Mutations in a minibinder against Immunity protein 21

The target is Immunity protein 21 from Micromonospora, possibly a single domain of it: MVHRTTFSPHYGHFVLRDVWCDAGDEGESRQDAEDQVAGASTYEICVRVLSDAFKVGLELRTWASEPAPDSGLWDESRQLELHCPTGELIVEVVTSGAVMEVSPPQGAGVYGVRVHRRQADTQEFLIELWWRTPLPPADDDEDFYGDVWT

The starting binder is a 64-residue miniprotein: SEADDRRVEETRRLVAGLNIEELERVTRGLRRRRGENNPLIKRQFIVAHAALRIARFFDRLRNR

Folding the sequences together gives this model.
């Protein structure tokens, strides 16, 4: 599937994450993104936006399995991992909320992620997302939702 | 629907005035209802959780 949007990022980043998960949101993904195009925590990918771009373009593509590397000319790329226990993803800007909602057909699982950035007429991003494996049984369900399931 | 849009906007206004502890309670309550598969609940959760993430983001900046 292919999703496209344009939006105005704030505070130099946006995130891709499981809609419902709360764990791992204490800046870990943002710290992992330090000096790189993107970083990850368990449930969140933080994507860095260079300079004070007023508007950016994002394309998000989903696959059932790892696609061949994109042949486009990209300035920077990084491969990461994202756990999506609910099968529901959101792209979000911290002060603006959701800018894209994605429900990959493969549903819940561990996803491979490639994040690409280039400066064209605007700053453009490609996020490639592919299902890798089912989620293992939680070591303890605390790291997934805390106490959200009742 | 227009009624759902009003409910979501009411949620946005409500959560704008809450502190982190209050936002944690609201998001926890809405998260417990995920299993209902109700699009309104999901929309309300997204708005409330965004407010919580904003509050935590600025709290982390202040404490660094």
């Amino acid at each position: 599937m292919v999703h496209r949007t344009t939006f105005s990022p704030h505070y130099g980043h946006f995130v891709l994450r499981d809609v419902w998960c709360d764990a791992g949101d204490e800046g870990e993904s943002r710290q992992d993104a330090e000096d790189q195009v993107a970083g990850a925590s368990t449930y969140e990918i933080c994507v860095r936006v260079l300079s004070d771009a007023f508007k950016v373009g994002l394309e998000l593509r989903t696959w059932a399995s790892e696609p061949a590397p994109d042949s486009g000319l990209w300035d920077e790329s990084r491969q990461l991992e994202l756990h999506c226990p609910t099968g529901e993803l959101i792209v979000e800007v911290v002060t603006s909320g959701a800018v894209m909602e994605v429900s990959p057909p493969q549903g819940a699982g561990v996803y491979g992620v490639r994040v690409h950035r280039r400066q064209a007429d605007t700053q453009e991003f490609l996020i490639e997302l592919w299902w890798r494996t089912p989620l293992p049984p939680a070591d303890d369900d605390e790291d997934f939702y805390g106490d959200v399931w009742t | 629907s227009e009624a759902d849009d009003r409910r979501v906007e009411e949620t946005r206004r409500l959560v704008a005035g809450l502190n982190i502890e209050e936002l944690e309670r609201v998001t926890r309550g809405l998260r417990r209802r995920r299993g209902e598969n109700n699009p309104l609940i999901k929309r309300q959760f997204i708005v409330a959780h965004a407010a919580l993430r904003i509050a935590r983001f600025f709290d982390r900046l202040r404490n660094r």

All structures and binding effects described here are inferred by computation rather than observed.

1. Arg56Asn alters a residue in the binder's third helix that forms a salt bridge with target Asp22. In simulations, the mutant is predicted to bind far less favorably than the reference, meaning the best design so far, here the starting one. The model cannot place it on the target with confidence, so its contacts are unknown and the size of the drop is unexplained.

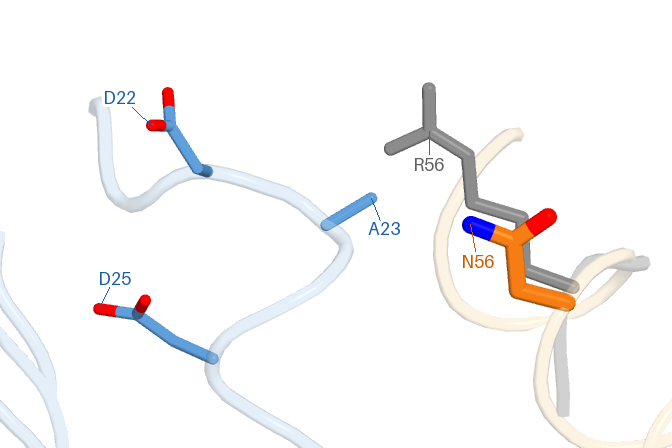
Arg56Asn near target Asp22, Ala23 and Asp25, with the old side chain in gray, the new one in orange and target residues in blue. Dashes in these pictures mark polar contacts in a single prediction; only those that persist from model to model count as bonds in the text.

2. Arg34Thr shortens a second-helix side chain that lies against target Trp20 and Thr86. Predicted binding deteriorates sharply, and no reliable bound arrangement emerges. Threonine may lack the reach to cover these residues, and its branched side chain is less suited to a helix.

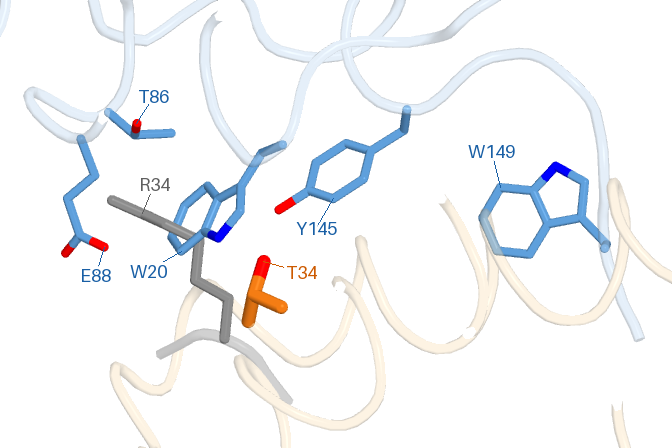
Arg34Thr with target Trp20, Thr86, Glu88, Tyr145 and Trp149.

3. Arg56Gln again replaces the binder's partner for target Asp22. With the reference as the baseline, predicted affinity is about the same. Gln56 makes no lasting contact with the target, so the salt bridge appears dispensable. Asparagine's poor showing may instead reflect its weaker tendency to form helices.

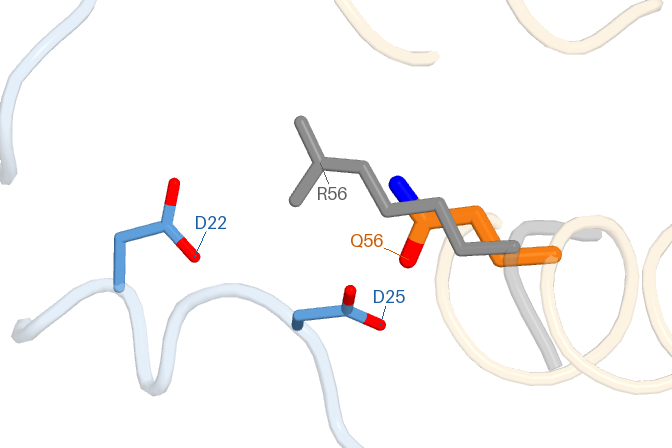
Arg56Gln beside target Asp22 and Asp25.

4. Arg32Lys changes a second-helix residue that rests on target Val148 and Thr150. The simulated mutant is expected to bind about as favorably as the reference. Lys32 has no persistent partner, suggesting that the contacts with the target's C-terminal end contribute little.

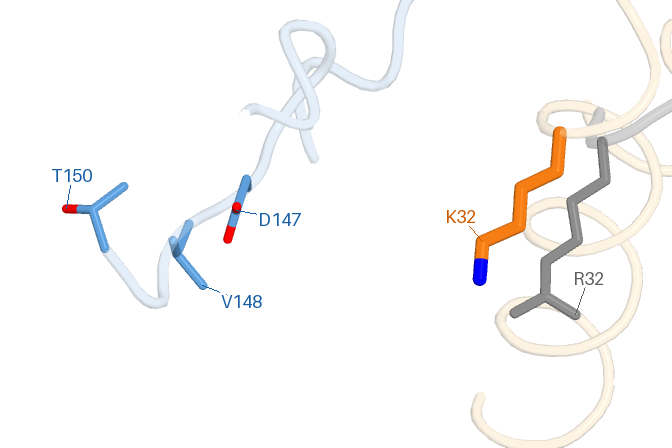
Arg32Lys near target Asp147, Val148 and Thr150.

5. Arg31Glu reverses the charge of a second-helix residue that hydrogen-bonds to the backbone of target Trp20 and leans on Tyr145. Computed binding deteriorates relative to the reference. Glu31 touches Trp20 but keeps neither original interaction. A likely liability is its negative charge, since target Asp22 and Asp143 lie nearby.

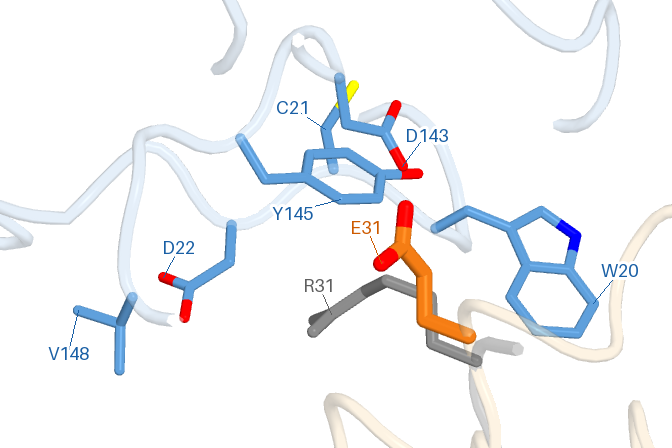
Arg31Glu among target Trp20, Cys21, Asp22, Asp143, Tyr145 and Val148.

6. Ala50His enlarges a third-helix residue that only grazes target Glu92, Val94 and Gly97. The mutation raises predicted affinity above the baseline, and this mutant becomes the reference. His50 settles against Gly97 and hydrogen-bonds to the backbone of Val94 and Gly97. Its flat, polar ring seems to fill space that alanine leaves empty while satisfying exposed main-chain groups.

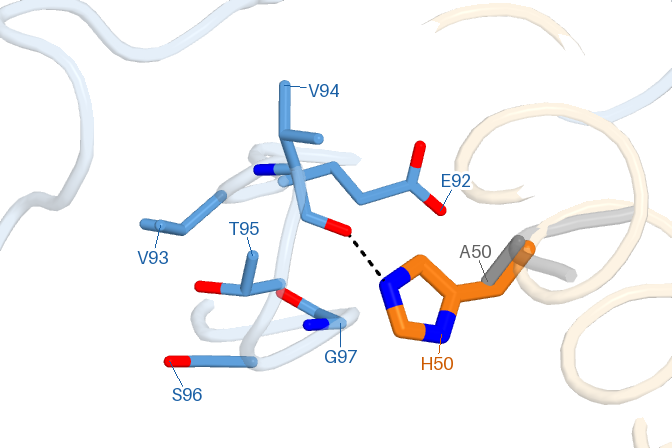
Ala50His beside the target segment from Glu92 to Gly97.

7. Ile54Thr, one helical turn further on, replaces a side chain that merely brushes target Val94 in the reference. In simulations the mutant is predicted to bind more favorably, and it becomes the reference, carrying both His50 and Thr54. Thr54 sits against target Thr95. Binder His50 also gains contact with Thr95 while giving up its hydrogen bond to Val94, and binder Arg60 forms a salt bridge with target Glu26. The smaller, more polar residue may let the helix seat better against this loop.

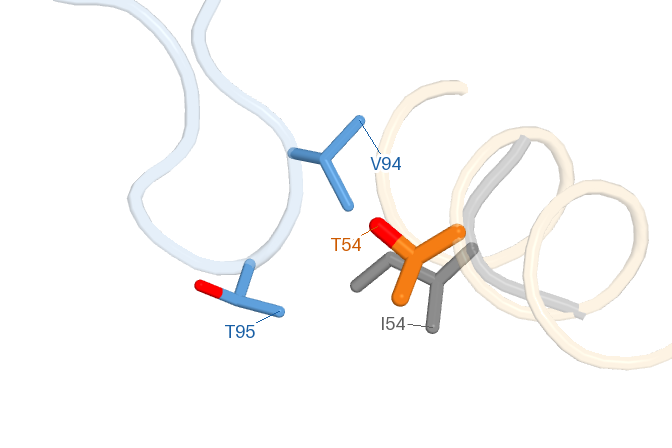
Ile54Thr with target Val94 and Thr95.

8. Arg32Trp puts a large aromatic ring at a position with no stable target contact in the current reference. Predicted binding holds roughly steady. Trp32 finds no regular partner either, although binder Arg53 picks up contact with target Glu26. Hydrophobic bulk presumably earns nothing unless it is buried.

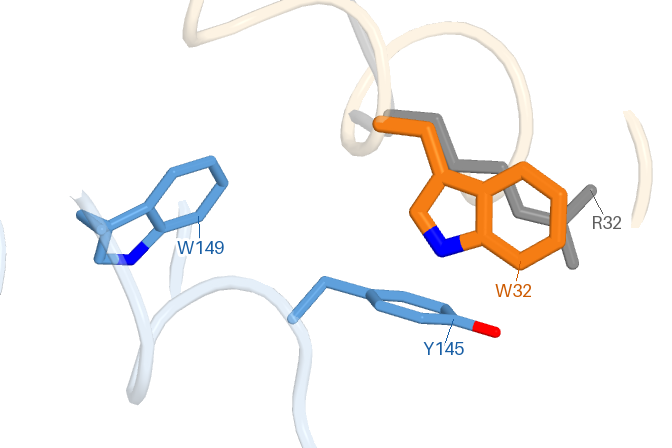
Arg32Trp near target Tyr145 and Trp149.

9. Ile41Val trims a third-helix residue that makes only glancing contact with target Trp20. Modelled affinity stays near the baseline. Val41 remains just as peripheral, which probably explains the tolerance. Elsewhere, binder His49 lets go of target Asp22, and binder Arg60 loses Glu26 and approaches the like-charged target Arg30. Binder Phe57 gains contact with Arg30, and these shifts have little net effect.

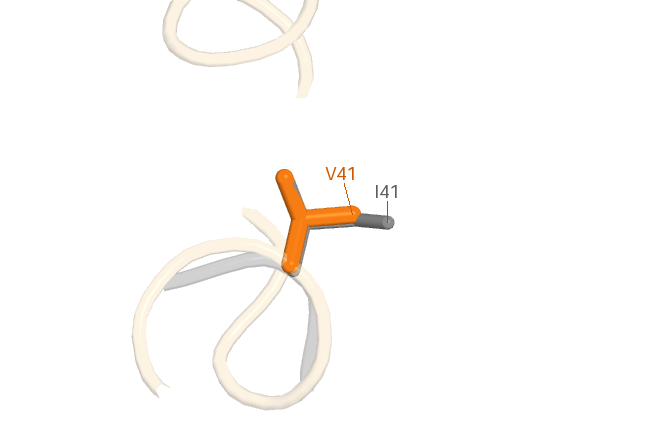
Ile41Val, with no target residue close enough to be drawn.

10. Arg13Ala removes a charged side chain from the binder's first helix, where it has no consistent contact with the target. The simulated mutant is predicted to bind about as well as the reference. Ala13 is likewise unengaged, as expected away from the interface. Binder His49 again loses its hold on target Asp22, hinting that this interaction is easily spared.

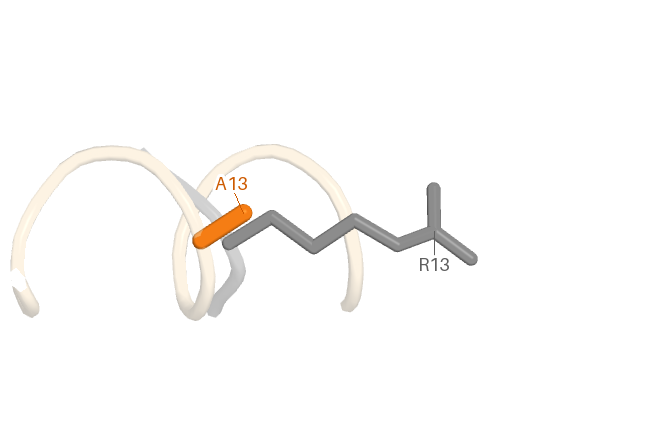
Arg13Ala, with no target residue within drawing range.

11. Arg31Ile substitutes a hydrocarbon side chain for the arginine that engages the target's Trp20 backbone and Tyr145. Computed binding is essentially unchanged. Ile31 nestles against target Trp20 and Trp149, while binder Lys42 loses its packing against target Glu88. Nonpolar contact can apparently stand in for the hydrogen bond, which supports the idea that glutamate's problem here is its charge.

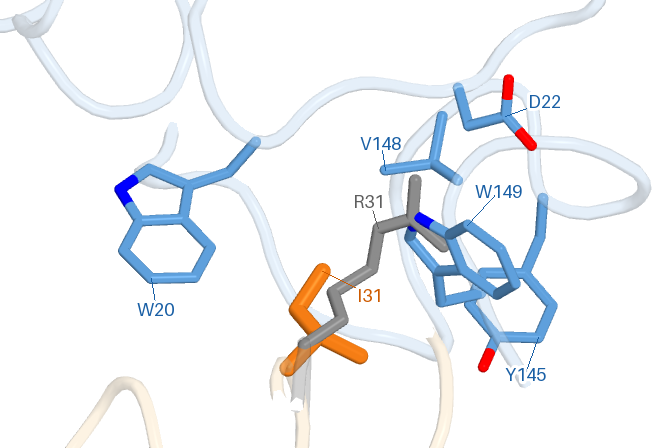
Arg31Ile among target Trp20, Asp22, Tyr145, Val148 and Trp149.

12. Arg53Leu replaces a third-helix residue that forms salt bridges with target Glu44 and Glu92 while pressing against the like-charged target Arg17. Predicted affinity remains about level with the baseline. Leu53 keeps the contact with Arg17, and binder Phe58 gains one with target Val94. Binder Lys42 loses its packing on Glu88, and binder His49 disengages from Asp22. Relief of the repulsion from Arg17 may offset the lost salt bridges.

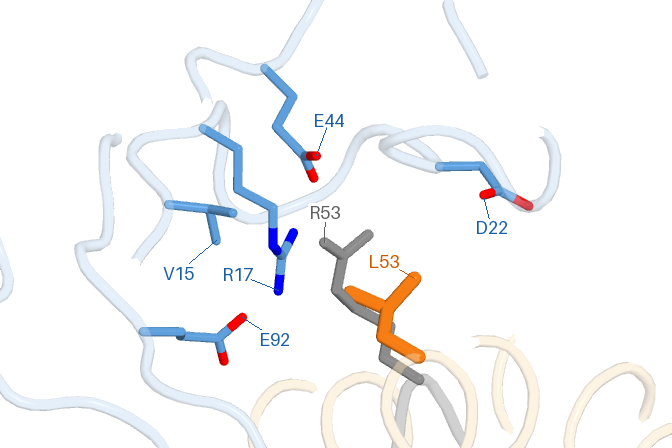
Arg53Leu with target Val15, Arg17, Asp22, Glu44 and Glu92.

13. Phe57Asp exchanges a third-helix ring, which rests on target Tyr11, His13 and Val94, for a short acidic side chain. From simulations of the complex, the mutant is expected to bind less favorably than the reference. Asp57 forms a salt bridge with target Arg30 but abandons the ring's contacts. Binder Phe58 also leaves target Thr95, and binder His49 loses its hydrogen bond to Asp22. The new ion pair seems a poor trade for burial of an aromatic surface.

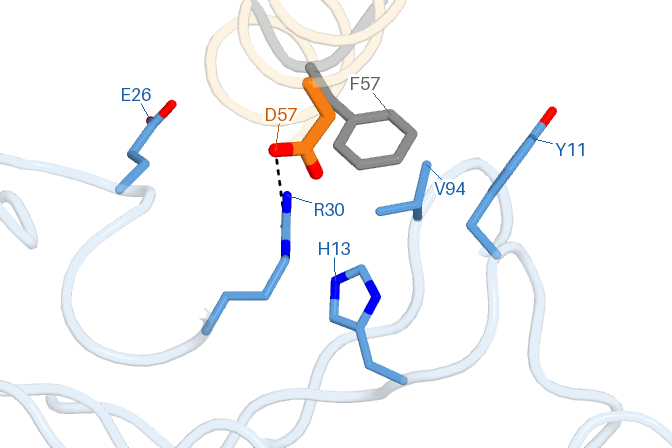
Phe57Asp with target Tyr11, His13, Glu26, Arg30 and Val94.

14. His50Arg lengthens the binder residue that lies along target Val94, Thr95 and Gly97 and hydrogen-bonds to the backbone of the latter two. Predicted binding deteriorates greatly. Arg50 touches Gly97 and forms a salt bridge with target Glu92, but it loses the backbone bonds and comes close to target Arg17. Binder Arg60 similarly nears target Arg30, which binder Phe57 now contacts. Arginine is probably too long for this site and adds positive charge where binder Arg53 already meets Arg17.

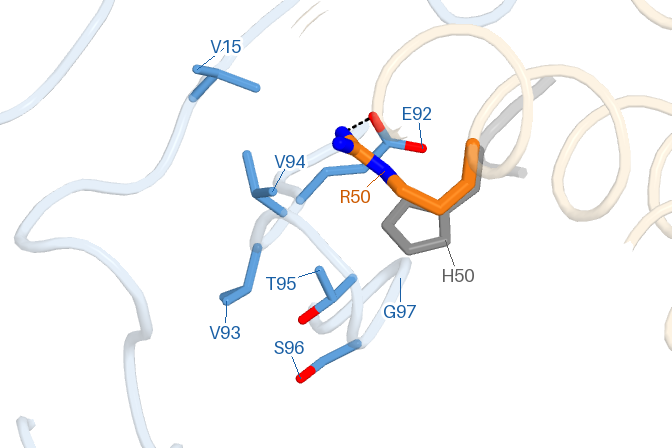
His50Arg with target Val15 and the segment from Glu92 to Gly97.

15. His50Ser puts a small polar residue in place of the same ring on the target's Val94 to Gly97 segment. Computed affinity stays close to the baseline. Ser50 scarcely reaches Glu92 and Gly97, but binder Thr54 now hydrogen-bonds to the backbone of target Thr95. Binder Phe57 contacts target Arg30, and binder Arg60 moves toward it, losing Glu26. Thr54 may compensate for the missing histidine, so lost hydrogen bonds alone are unlikely to explain the arginine result.

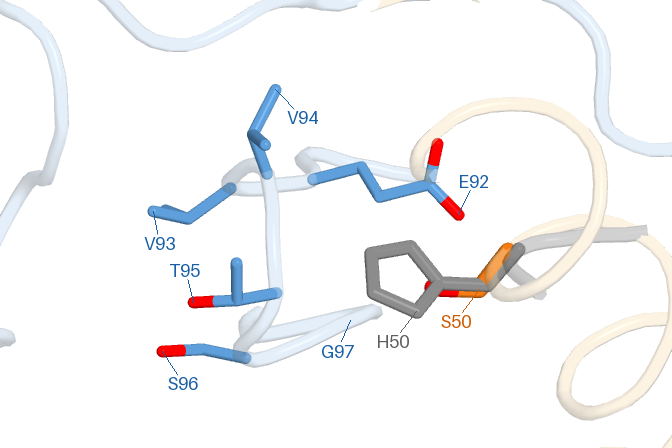
His50Ser beside target residues Glu92 to Gly97.

16. Phe57Glu places a longer acidic side chain where the ring meets target Tyr11, His13 and Val94. The simulated mutant is predicted to bind less favorably than the reference. Glu57 retains contact with Tyr11 and Val94 and forms a salt bridge with target Arg30, but loses His13. Nearby, binder His49 and Arg53 gain packing on target Arg17 and Val94 respectively, and binder His50 bonds to the Val93 backbone. Farther off, binder Arg31, Arg34 and Lys42 lose packing on target Tyr145, Thr86 and Glu88 respectively. Both acidic mutants thus suggest that this patch prefers a nonpolar ring to a charge partner.

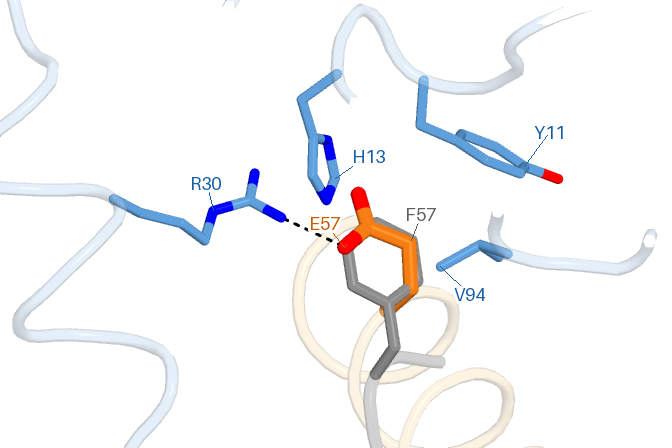
Phe57Glu with target Tyr11, His13, Arg30 and Val94.

The best design overall carries Ala50His and Ile54Thr. It has a confidently modelled interface and is predicted to bind far better than the starting design.

Its sequence is: SEADDRRVEETRRLVAGLNIEELERVTRGLRRRRGENNPLIKRQFIVAHHALRTARFFDRLRNR

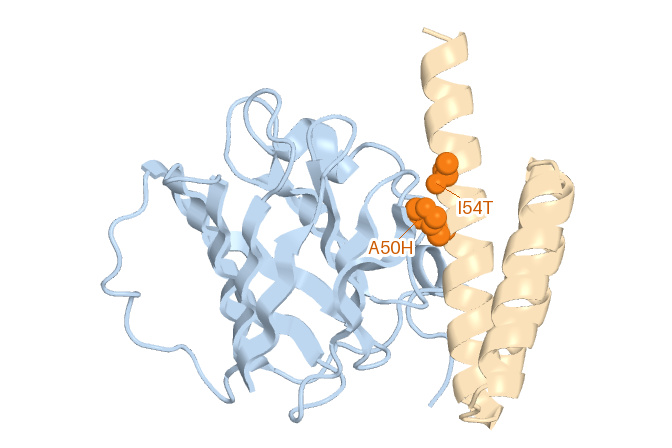
The final complex, with the target in pale blue, the binder in pale orange and the side chains of Ala50His and Ile54Thr as orange spheres.

For this target, the predictions favor a binder whose third helix fits closely against the Val94 to Gly97 segment. Histidine at binder position 50 and threonine at 54 suit it, offering compact polar groups near its exposed backbone, and serine serves about as well at 50 with Thr54 present. An aromatic ring is favored at 57, over target Tyr11, His13 and Val94, with binder Phe58 beside it.

Around target Val19 and Trp20, the predictions favor keeping the long side chain of binder Arg34, with arginine or isoleucine at 31. Binder Lys42, Phe45 and Ile46 also cover this region, and His49 hydrogen-bonds to target Arg17 and Asp22, although none of these is mutated here. Binder positions 13, 32 and 41 tolerate the changes tried, and the salt bridges at 53 and 56 can give way to leucine and glutamine respectively.

The predictions disfavor acidic residues at binder positions 31 and 57, arginine at 50, threonine at 34 and asparagine at 56. No mutant that forms a salt bridge through its new side chain improves predicted binding, so close fit appears to matter more here than added charge pairs.